Student: Which surface of the target does this nanobody cover?

Tutor: It lies across several strands and neighboring loops of the nitrite reductase (NAD(P)H) small subunit from Gammaproteobacteria. All structures and binding effects here are computed estimates, untested by experiment.

Student: Here is the target: MQRVCELSDLAPNSGVCALINNVQVAIFQLVDSKSQTSVYALSNWDPIGKANVMYRGLIGSISDEPVICSPLYKQHYSLVTGRCFESEEMHLSVYRCVVENQHVFVGLADAATFAA

And the starting nanobody, our first parent: EVQLVESGGGVVQPGGSLRLSCAASGFIFRLYVMYWYRQAAGIERELIASILLDNRTKYVDSVKGRFTISRDNSENTMYLQMNSLRAEDTGLYYCASELLAAIINSTEPSYYWGQGTLVTVSS

Folding the sequences together gives this model.
Amino acid sequence: MQRVCELSDLAPNSGVCALINNVQVAIFQLVDSKSQTSVYALSNWDPIGKANVMYRGLIGSISDEPVICSPLYKQHYSLVTGRCFESEEMHLSVYRCVVENQHVFVGLADAATFAA
Amino acid sequence: EVQLVESGGGVVQPGGSLRLSCAASGFIFRLYVMYWYRQAAGIERELIASILLDNRTKYVDSVKGRFTISRDNSENTMYLQMNSLRAEDTGLYYCASELLAAIINSTEPSYYWGQGTLVTVSS
């Protein structure tokens, strides 16, 4: 786990990009309908658009699942699983994210796709 | 209250099959990555399989082709189908759940464990 930023560096319902050991990570803060705040960390690389742009996308919801909409081609990726809703083969890596003492920490291992 | 309850363990001969279940309650099951771990006597607990919300799966090499992880989000239940069992598969099998996102000001842990179900493959 690596310290990336302060929680105050994240605006509600928006993303930032961080560079962690040569991996570009998009980090999003969401406020849900119950005013609960959550933080997600995913790859910034859009595998369909072939560019590091995901942090600039629009945050939304599909069937109560939080998504990020690519700024290039408008496809939607789940913030929880990284899966693309429009193309089953495409996904973003999803990283472990923790907030402690107002600091955001990210683990680079893609826990969602890895077993030992 | 969060609970993960494993069942389906038992005694089986080598080459046999068992199906384990993990019933979950107290959290939104569809938002969690689910895992199976096992622990043989005197050995550290080993992650053996994982499944995402969209059913993408991963296995360690020692169980690949023999074990199948699956989930049913409508029943809040994860499964492990174990075929071609071997003596070295003997151990206590745990399910686990993990939320990858950070929830601000939550006192809930991001990772939960079941109590385990015993699998014995006698030779």
């Amino acid at each position: 786990m690596q310290r990336v930023c302060e929680l105050s560096d994240l605006a509600p319902n928006s993303g930032v990009c961080a560079l962690i050991n040569n991996v570009q990570v998009a980090i999003f803060q969401l406020v849900d309908s119950k005013s609960q705040t959550s933080v997600y960390a995913l790859s910034n690389w859009d595998p369909i658009g072939k560019a590091n742009v995901m942090y600039r996308g629009l945050i939304g919801s599909i069937s109560d699942e939080p998504v990020i909409c690519s700024p290039l081609y408008k496809q939607h990726y789940s913030l929880v699983t990284g899966r693309c809703f429009e193309s089953e083969e495409m996904h973003l890596s999803v990283y472990r994210c923790v907030v402690e003492n107002q600091h955001v920490f990210v683990g680079l291992a893609d826990a969602a796709t890895f077993a030992a | 209250e969060v609970q993960l309850v494993e069942s389906g363990g038992g005694v089986v001969q080598p080459g046999g099959s068992l199906r384990l279940s993990c019933a979950a309650s107290g959290f939104i099951f569809r938002l969690y990555v689910m895992y199976w771990y096992r622990q043989a006597a005197g050995i550290e607990r080993e992650l053996i399989a994982s499944i995402l919300l969209d059913n993408r799966t991963k296995y360690v090499d020692s169980v690949k082709g023999r074990f199948t992880i699956s989930r049913d989000n409508s029943e809040n239940t994860m499964y492990l189908q174990m075929n071609s069992l071997r003596a070295e598969d003997t151990g206590l099998y745990y399910c686990a759940s993990e939320l990858l996102a950070a929830i601000i000001n939550s006192t809930e842990p991001s990772y939960y464990w079941g109590q385990g179900t015993l699998v014995t493959v006698s030779s």

What does I104S in CDR3 do?

Tutor: It is predicted to be deleterious. Ile104 rests against target Leu7, Thr37, Val39 and Val99, while the serine variant cannot be placed reliably. A small polar side chain probably leaves that greasy patch uncovered.

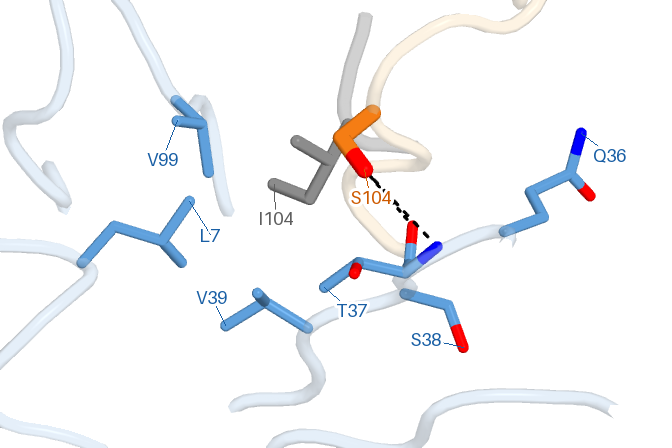
I104S near target Leu7, Val39 and Val99, with the old side chain gray, the new orange and target residues blue. Throughout, dashed lines are the polar contacts of just the one model drawn; the text counts only contacts that most of the models share.

Student: And A102D, in the same loop?

Tutor: Predicted affinity falls sharply. Ala102 shares a backbone hydrogen bond with target Val39 and touches Cys97 and Val98. Aspartate yields no dependable binding geometry, perhaps because burying a charge there is costly.

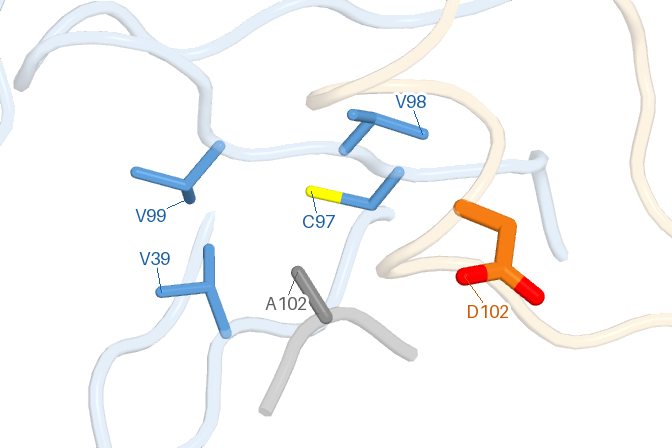
A102D laid onto the parent's pose, beside target Val39, Cys97 and Val98.

Student: What about D54T with I103R?

Tutor: Predicted binding is improved, so this variant becomes the parent. In CDR2, Thr54 meets target His91, where aspartate had no steady contact. Arg103 only grazes target Gln36, Thr37 and Ser38, whereas isoleucine leaned on Gln36. Binder Lys58 also gains a salt bridge to target Asp110. Neither mutation can be credited alone.

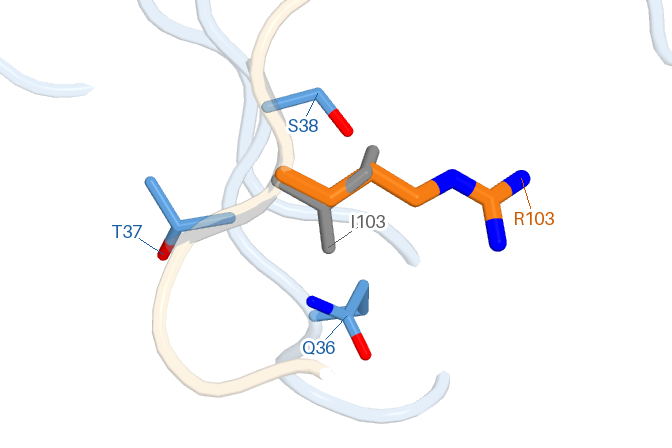
I103R beside target Gln36, Thr37 and Ser38.

Student: How does L100I fare?

Tutor: It is far less likely to bind, by the model. Leu100 in CDR3 lies against target Val94 and Arg96, its backbone bonded to Cys97. With isoleucine, placement becomes uncertain; branching nearer the backbone may spoil the fit.

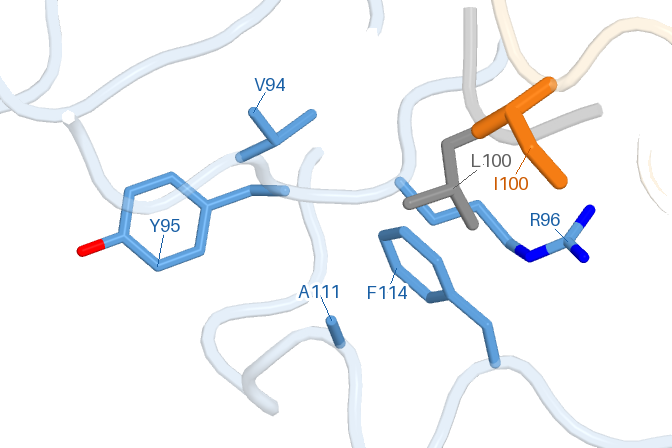
L100I beside target Val94, Tyr95 and Arg96.

Student: And Y111D?

Tutor: It is predicted to be neutral, and the parent stays. Neither residue at this CDR3 position holds a steady contact, though binder Arg56 loses a salt bridge to target Asp110.

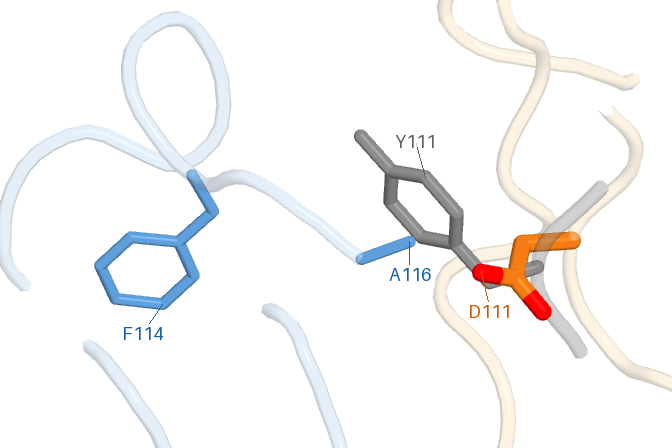
Y111D with target Phe114 and Ala116.

Student: What happens with T54H?

Tutor: Predicted affinity rises, and the mutation is kept. Histidine retains the contact with target His91, adds Arg83 and hydrogen-bonds to the backbone of Thr81. Its polar ring seems to span a gap that threonine cannot.

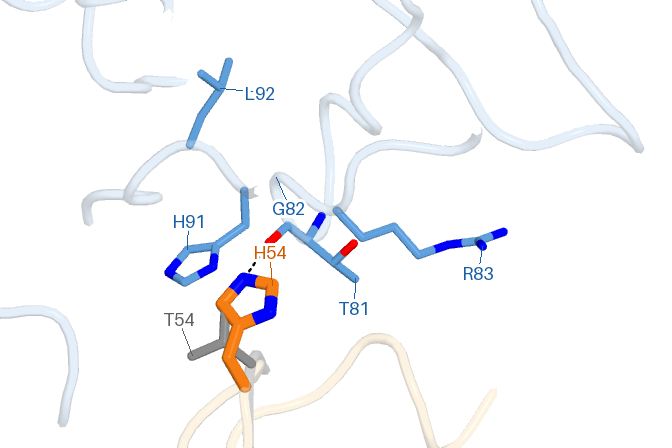
T54H beside target Thr81, Arg83 and His91.

Student: What about E98K?

Tutor: It is predicted to impair binding. Glu98 in CDR3 forms a salt bridge with target Arg96. Lysine puts a positive charge beside that arginine, presumably turning attraction into repulsion.

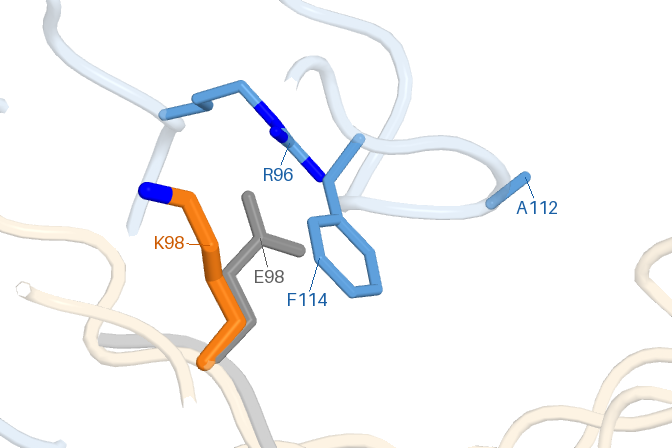
E98K beside target Arg96.

Student: And R103A?

Tutor: Predicted binding is greatly reduced. Arg103 merely brushes target Gln36, Thr37 and Ser38, yet the alanine variant has no trustworthy placement. Such light contacts do not explain so large a loss.

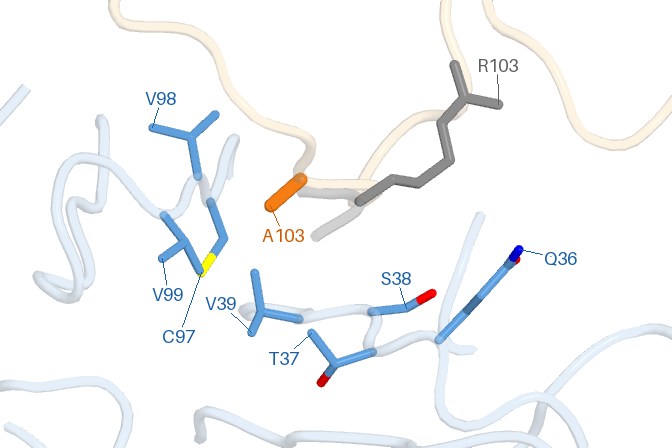
R103A beside target Gln36, Thr37 and Ser38.

Student: How about H54D with T107D?

Tutor: The pair is predicted to be deleterious. Asp54 loses histidine's hydrogen bond and only skims target Thr81 and His91. Binder position 107 has no steady contact either way, so position 54 is the likelier cause, though it is not isolated.

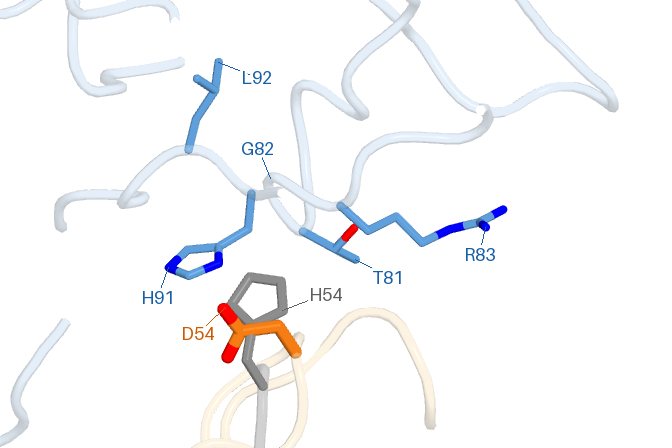
H54D beside target Thr81, Arg83 and His91.

Student: And H54D with V33I?

Tutor: Predicted affinity falls steeply. Asp54 keeps only a faint touch on target His91. In CDR1, Ile33 loses valine's slight contact with target Asp110, and binder Leu53 leaves target Val94. Both mutations may contribute.

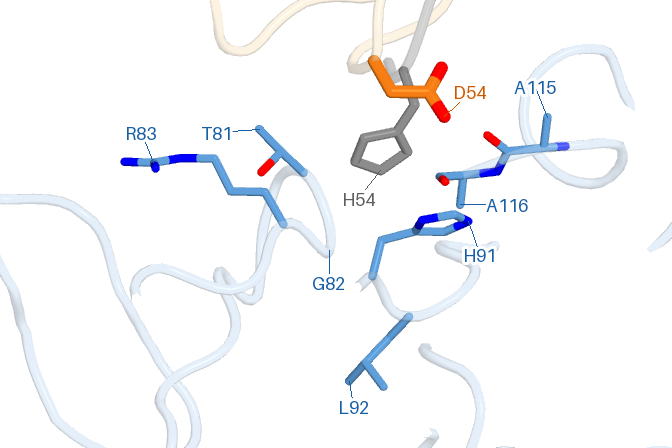
H54D with target Thr81, Arg83, His91 and Leu92.

Student: What does A102N do?

Tutor: Predicted binding is reduced. Asn102 keeps the backbone bond to target Val39 but loses contact with Cys97, and binder Leu100 loses its backbone bond to that cysteine. The extra bulk may push the backbones apart.

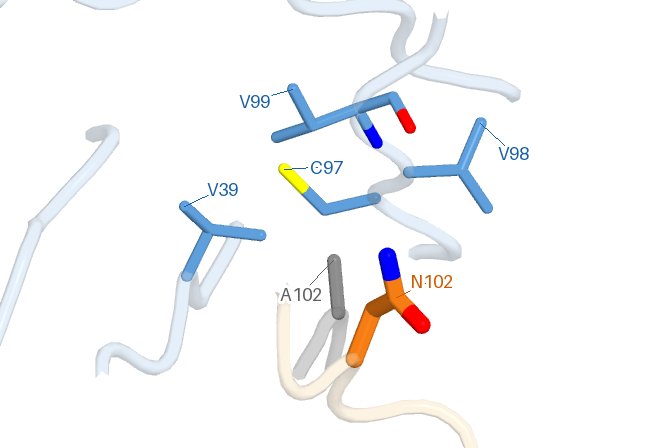
A102N beside target Val39, Cys97 and Val98.

Student: And L52K together with A102Q?

Tutor: By the model, this variant is much less likely to bind. Lys52 adds a salt bridge to target Asp110 but loses leucine's contact with Ala111. Gln102 bonds to the backbone of target Val99 but gives up Cys97, as asparagine does. The new polar bonds apparently cannot offset the lost packing, though the blame cannot be divided.

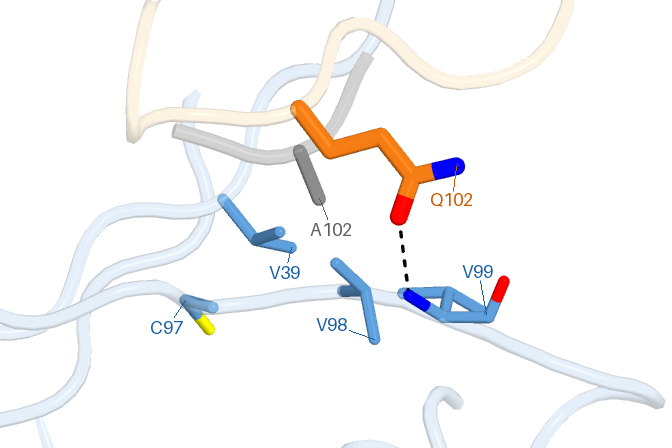
A102Q beside target Cys97, Val98 and Val99.

Student: What about L31Y in CDR1?

Tutor: It is predicted to be strongly beneficial and joins the parent. Leucine touches only target Val80, while tyrosine also reaches Glu65 and Thr81. A broad ring with a polar tip plausibly suits this partly polar patch.

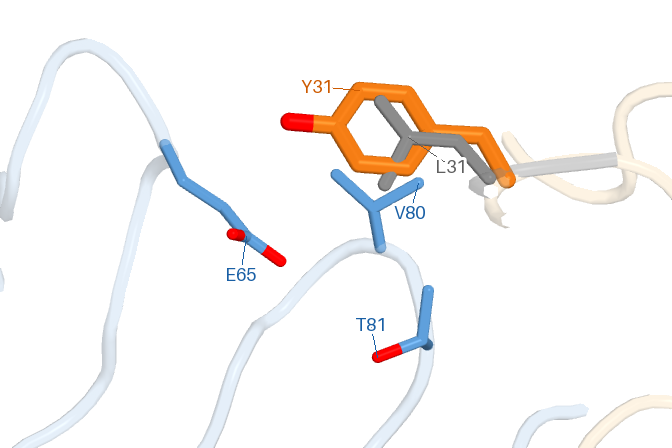
L31Y beside target Glu65, Val80 and Thr81.

Student: How does L100D fare?

Tutor: It is predicted to impair binding severely. Leu100 covers target Val94, Tyr95 and Arg96, and aspartate leaves the complex poorly defined. Despite the nearby arginine, this site appears to need a nonpolar side chain of leucine's shape.

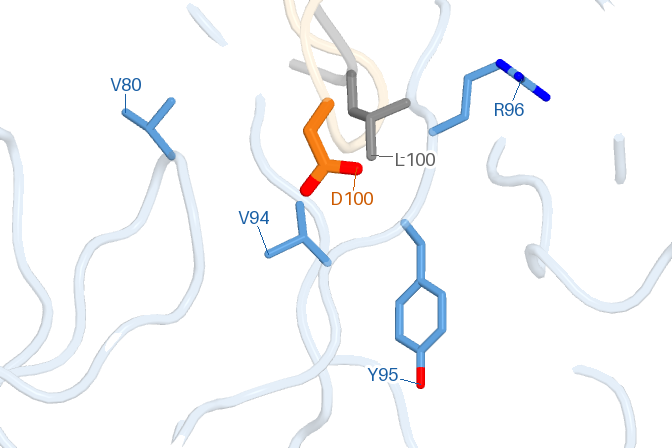
L100D laid onto the parent's pose, beside target Val94, Tyr95 and Arg96.

Student: And Y31L with H54Y?

Tutor: Predicted affinity falls a long way. Leu31 gives up target Glu65, although Tyr54 hydrogen-bonds to the backbones of target Thr81 and Arg83. Undoing L31Y could account for the loss, so the effect of Tyr54 itself stays unclear.

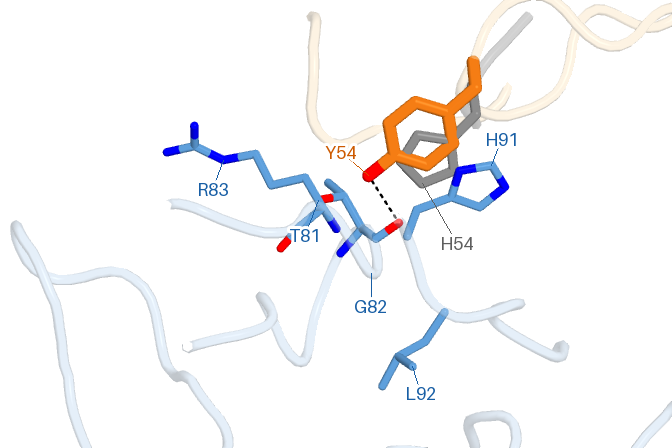
H54Y beside target Thr81, Arg83 and His91.

Student: What about R56A with K58I in CDR2?

Tutor: Predicted binding is essentially unchanged, so neither is kept. Ala56 loses the salt bridge to target Asp110, while Ile58 contacts that aspartate instead of target Phe114. Either the old contacts matter little or the changes offset each other.

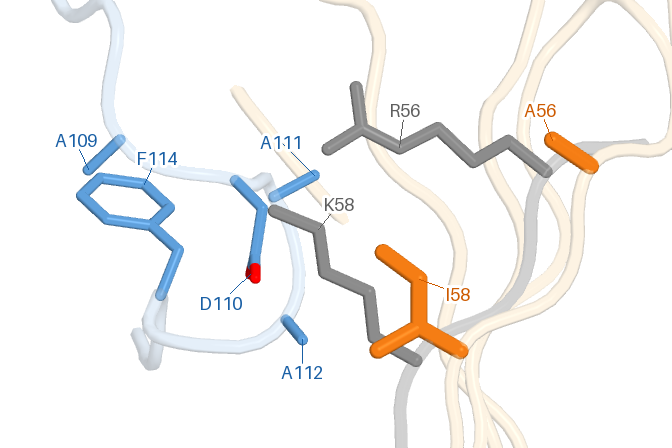
R56A and K58I with target Asp110 and Phe114.

Student: And A101Y?

Tutor: That mutation is predicted to be neutral, and alanine stays. Tyrosine keeps the contact with target Tyr40 and adds Ser38 and Val80. There seems to be room for a ring, but no clear reward.

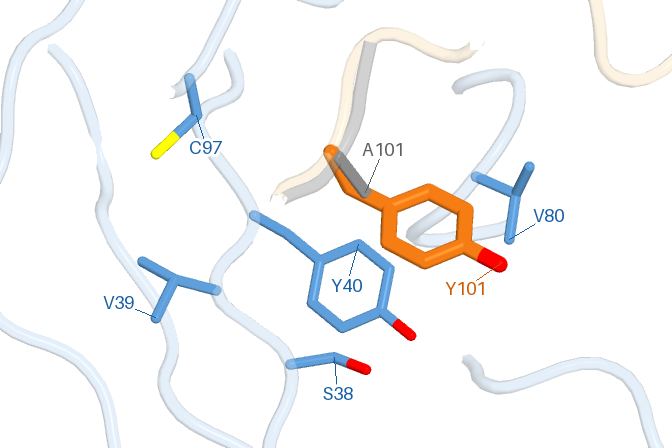
A101Y beside target Ser38, Tyr40 and Val80.

Student: What does Y111L do?

Tutor: Predicted affinity holds about level, and the parent is retained. Tyr111 scarcely reaches target Ala115 and leucine has no steady partner, consistent with a peripheral position.

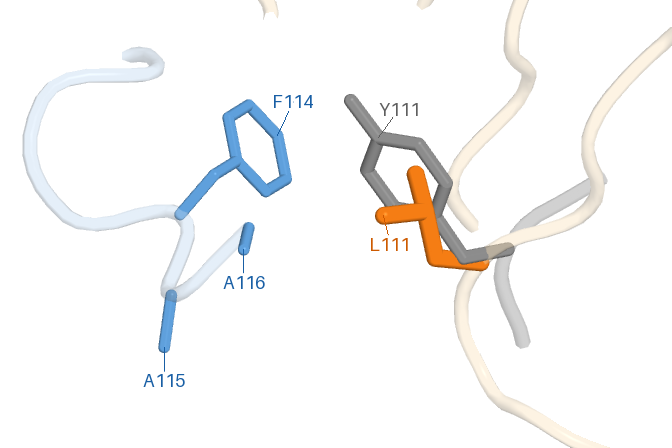
Y111L with target Phe114, Ala115 and Ala116.

Student: Which design ranks best overall?

Tutor: The one carrying L31Y, D54H and I103R, with predicted binding much improved over the start and a confidently modeled interface: EVQLVESGGGVVQPGGSLRLSCAASGFIFRYYVMYWYRQAAGIERELIASILLHNRTKYVDSVKGRFTISRDNSENTMYLQMNSLRAEDTGLYYCASELLAARINSTEPSYYWGQGTLVTVSS

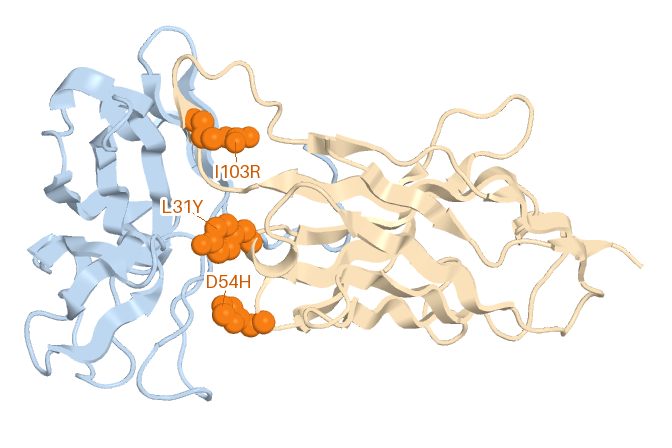
The final complex, target pale blue and binder pale orange, with side chains that differ from the start as orange spheres.

Student: So what does this target want from a binder?

Tutor: The predictions favor a CDR3 whose backbone pairs with target Thr37, Val39 and Cys97, carrying well-fitted nonpolar side chains: Leu100, a small Ala102 and Ile104. They also favor an acidic Glu98 opposite target Arg96, and arginine over alanine at binder position 103, for unclear reasons.

Against the target loop around Thr81, they prefer rings with polar groups, the binder's Tyr31 and His54. Binder positions 101 and 111, and 56 and 58 together, tolerate the changes tried.

They argue against isoleucine or aspartate at binder position 100, larger polar residues at 102, serine at 104, a positive charge at 98 and probably aspartate at 54.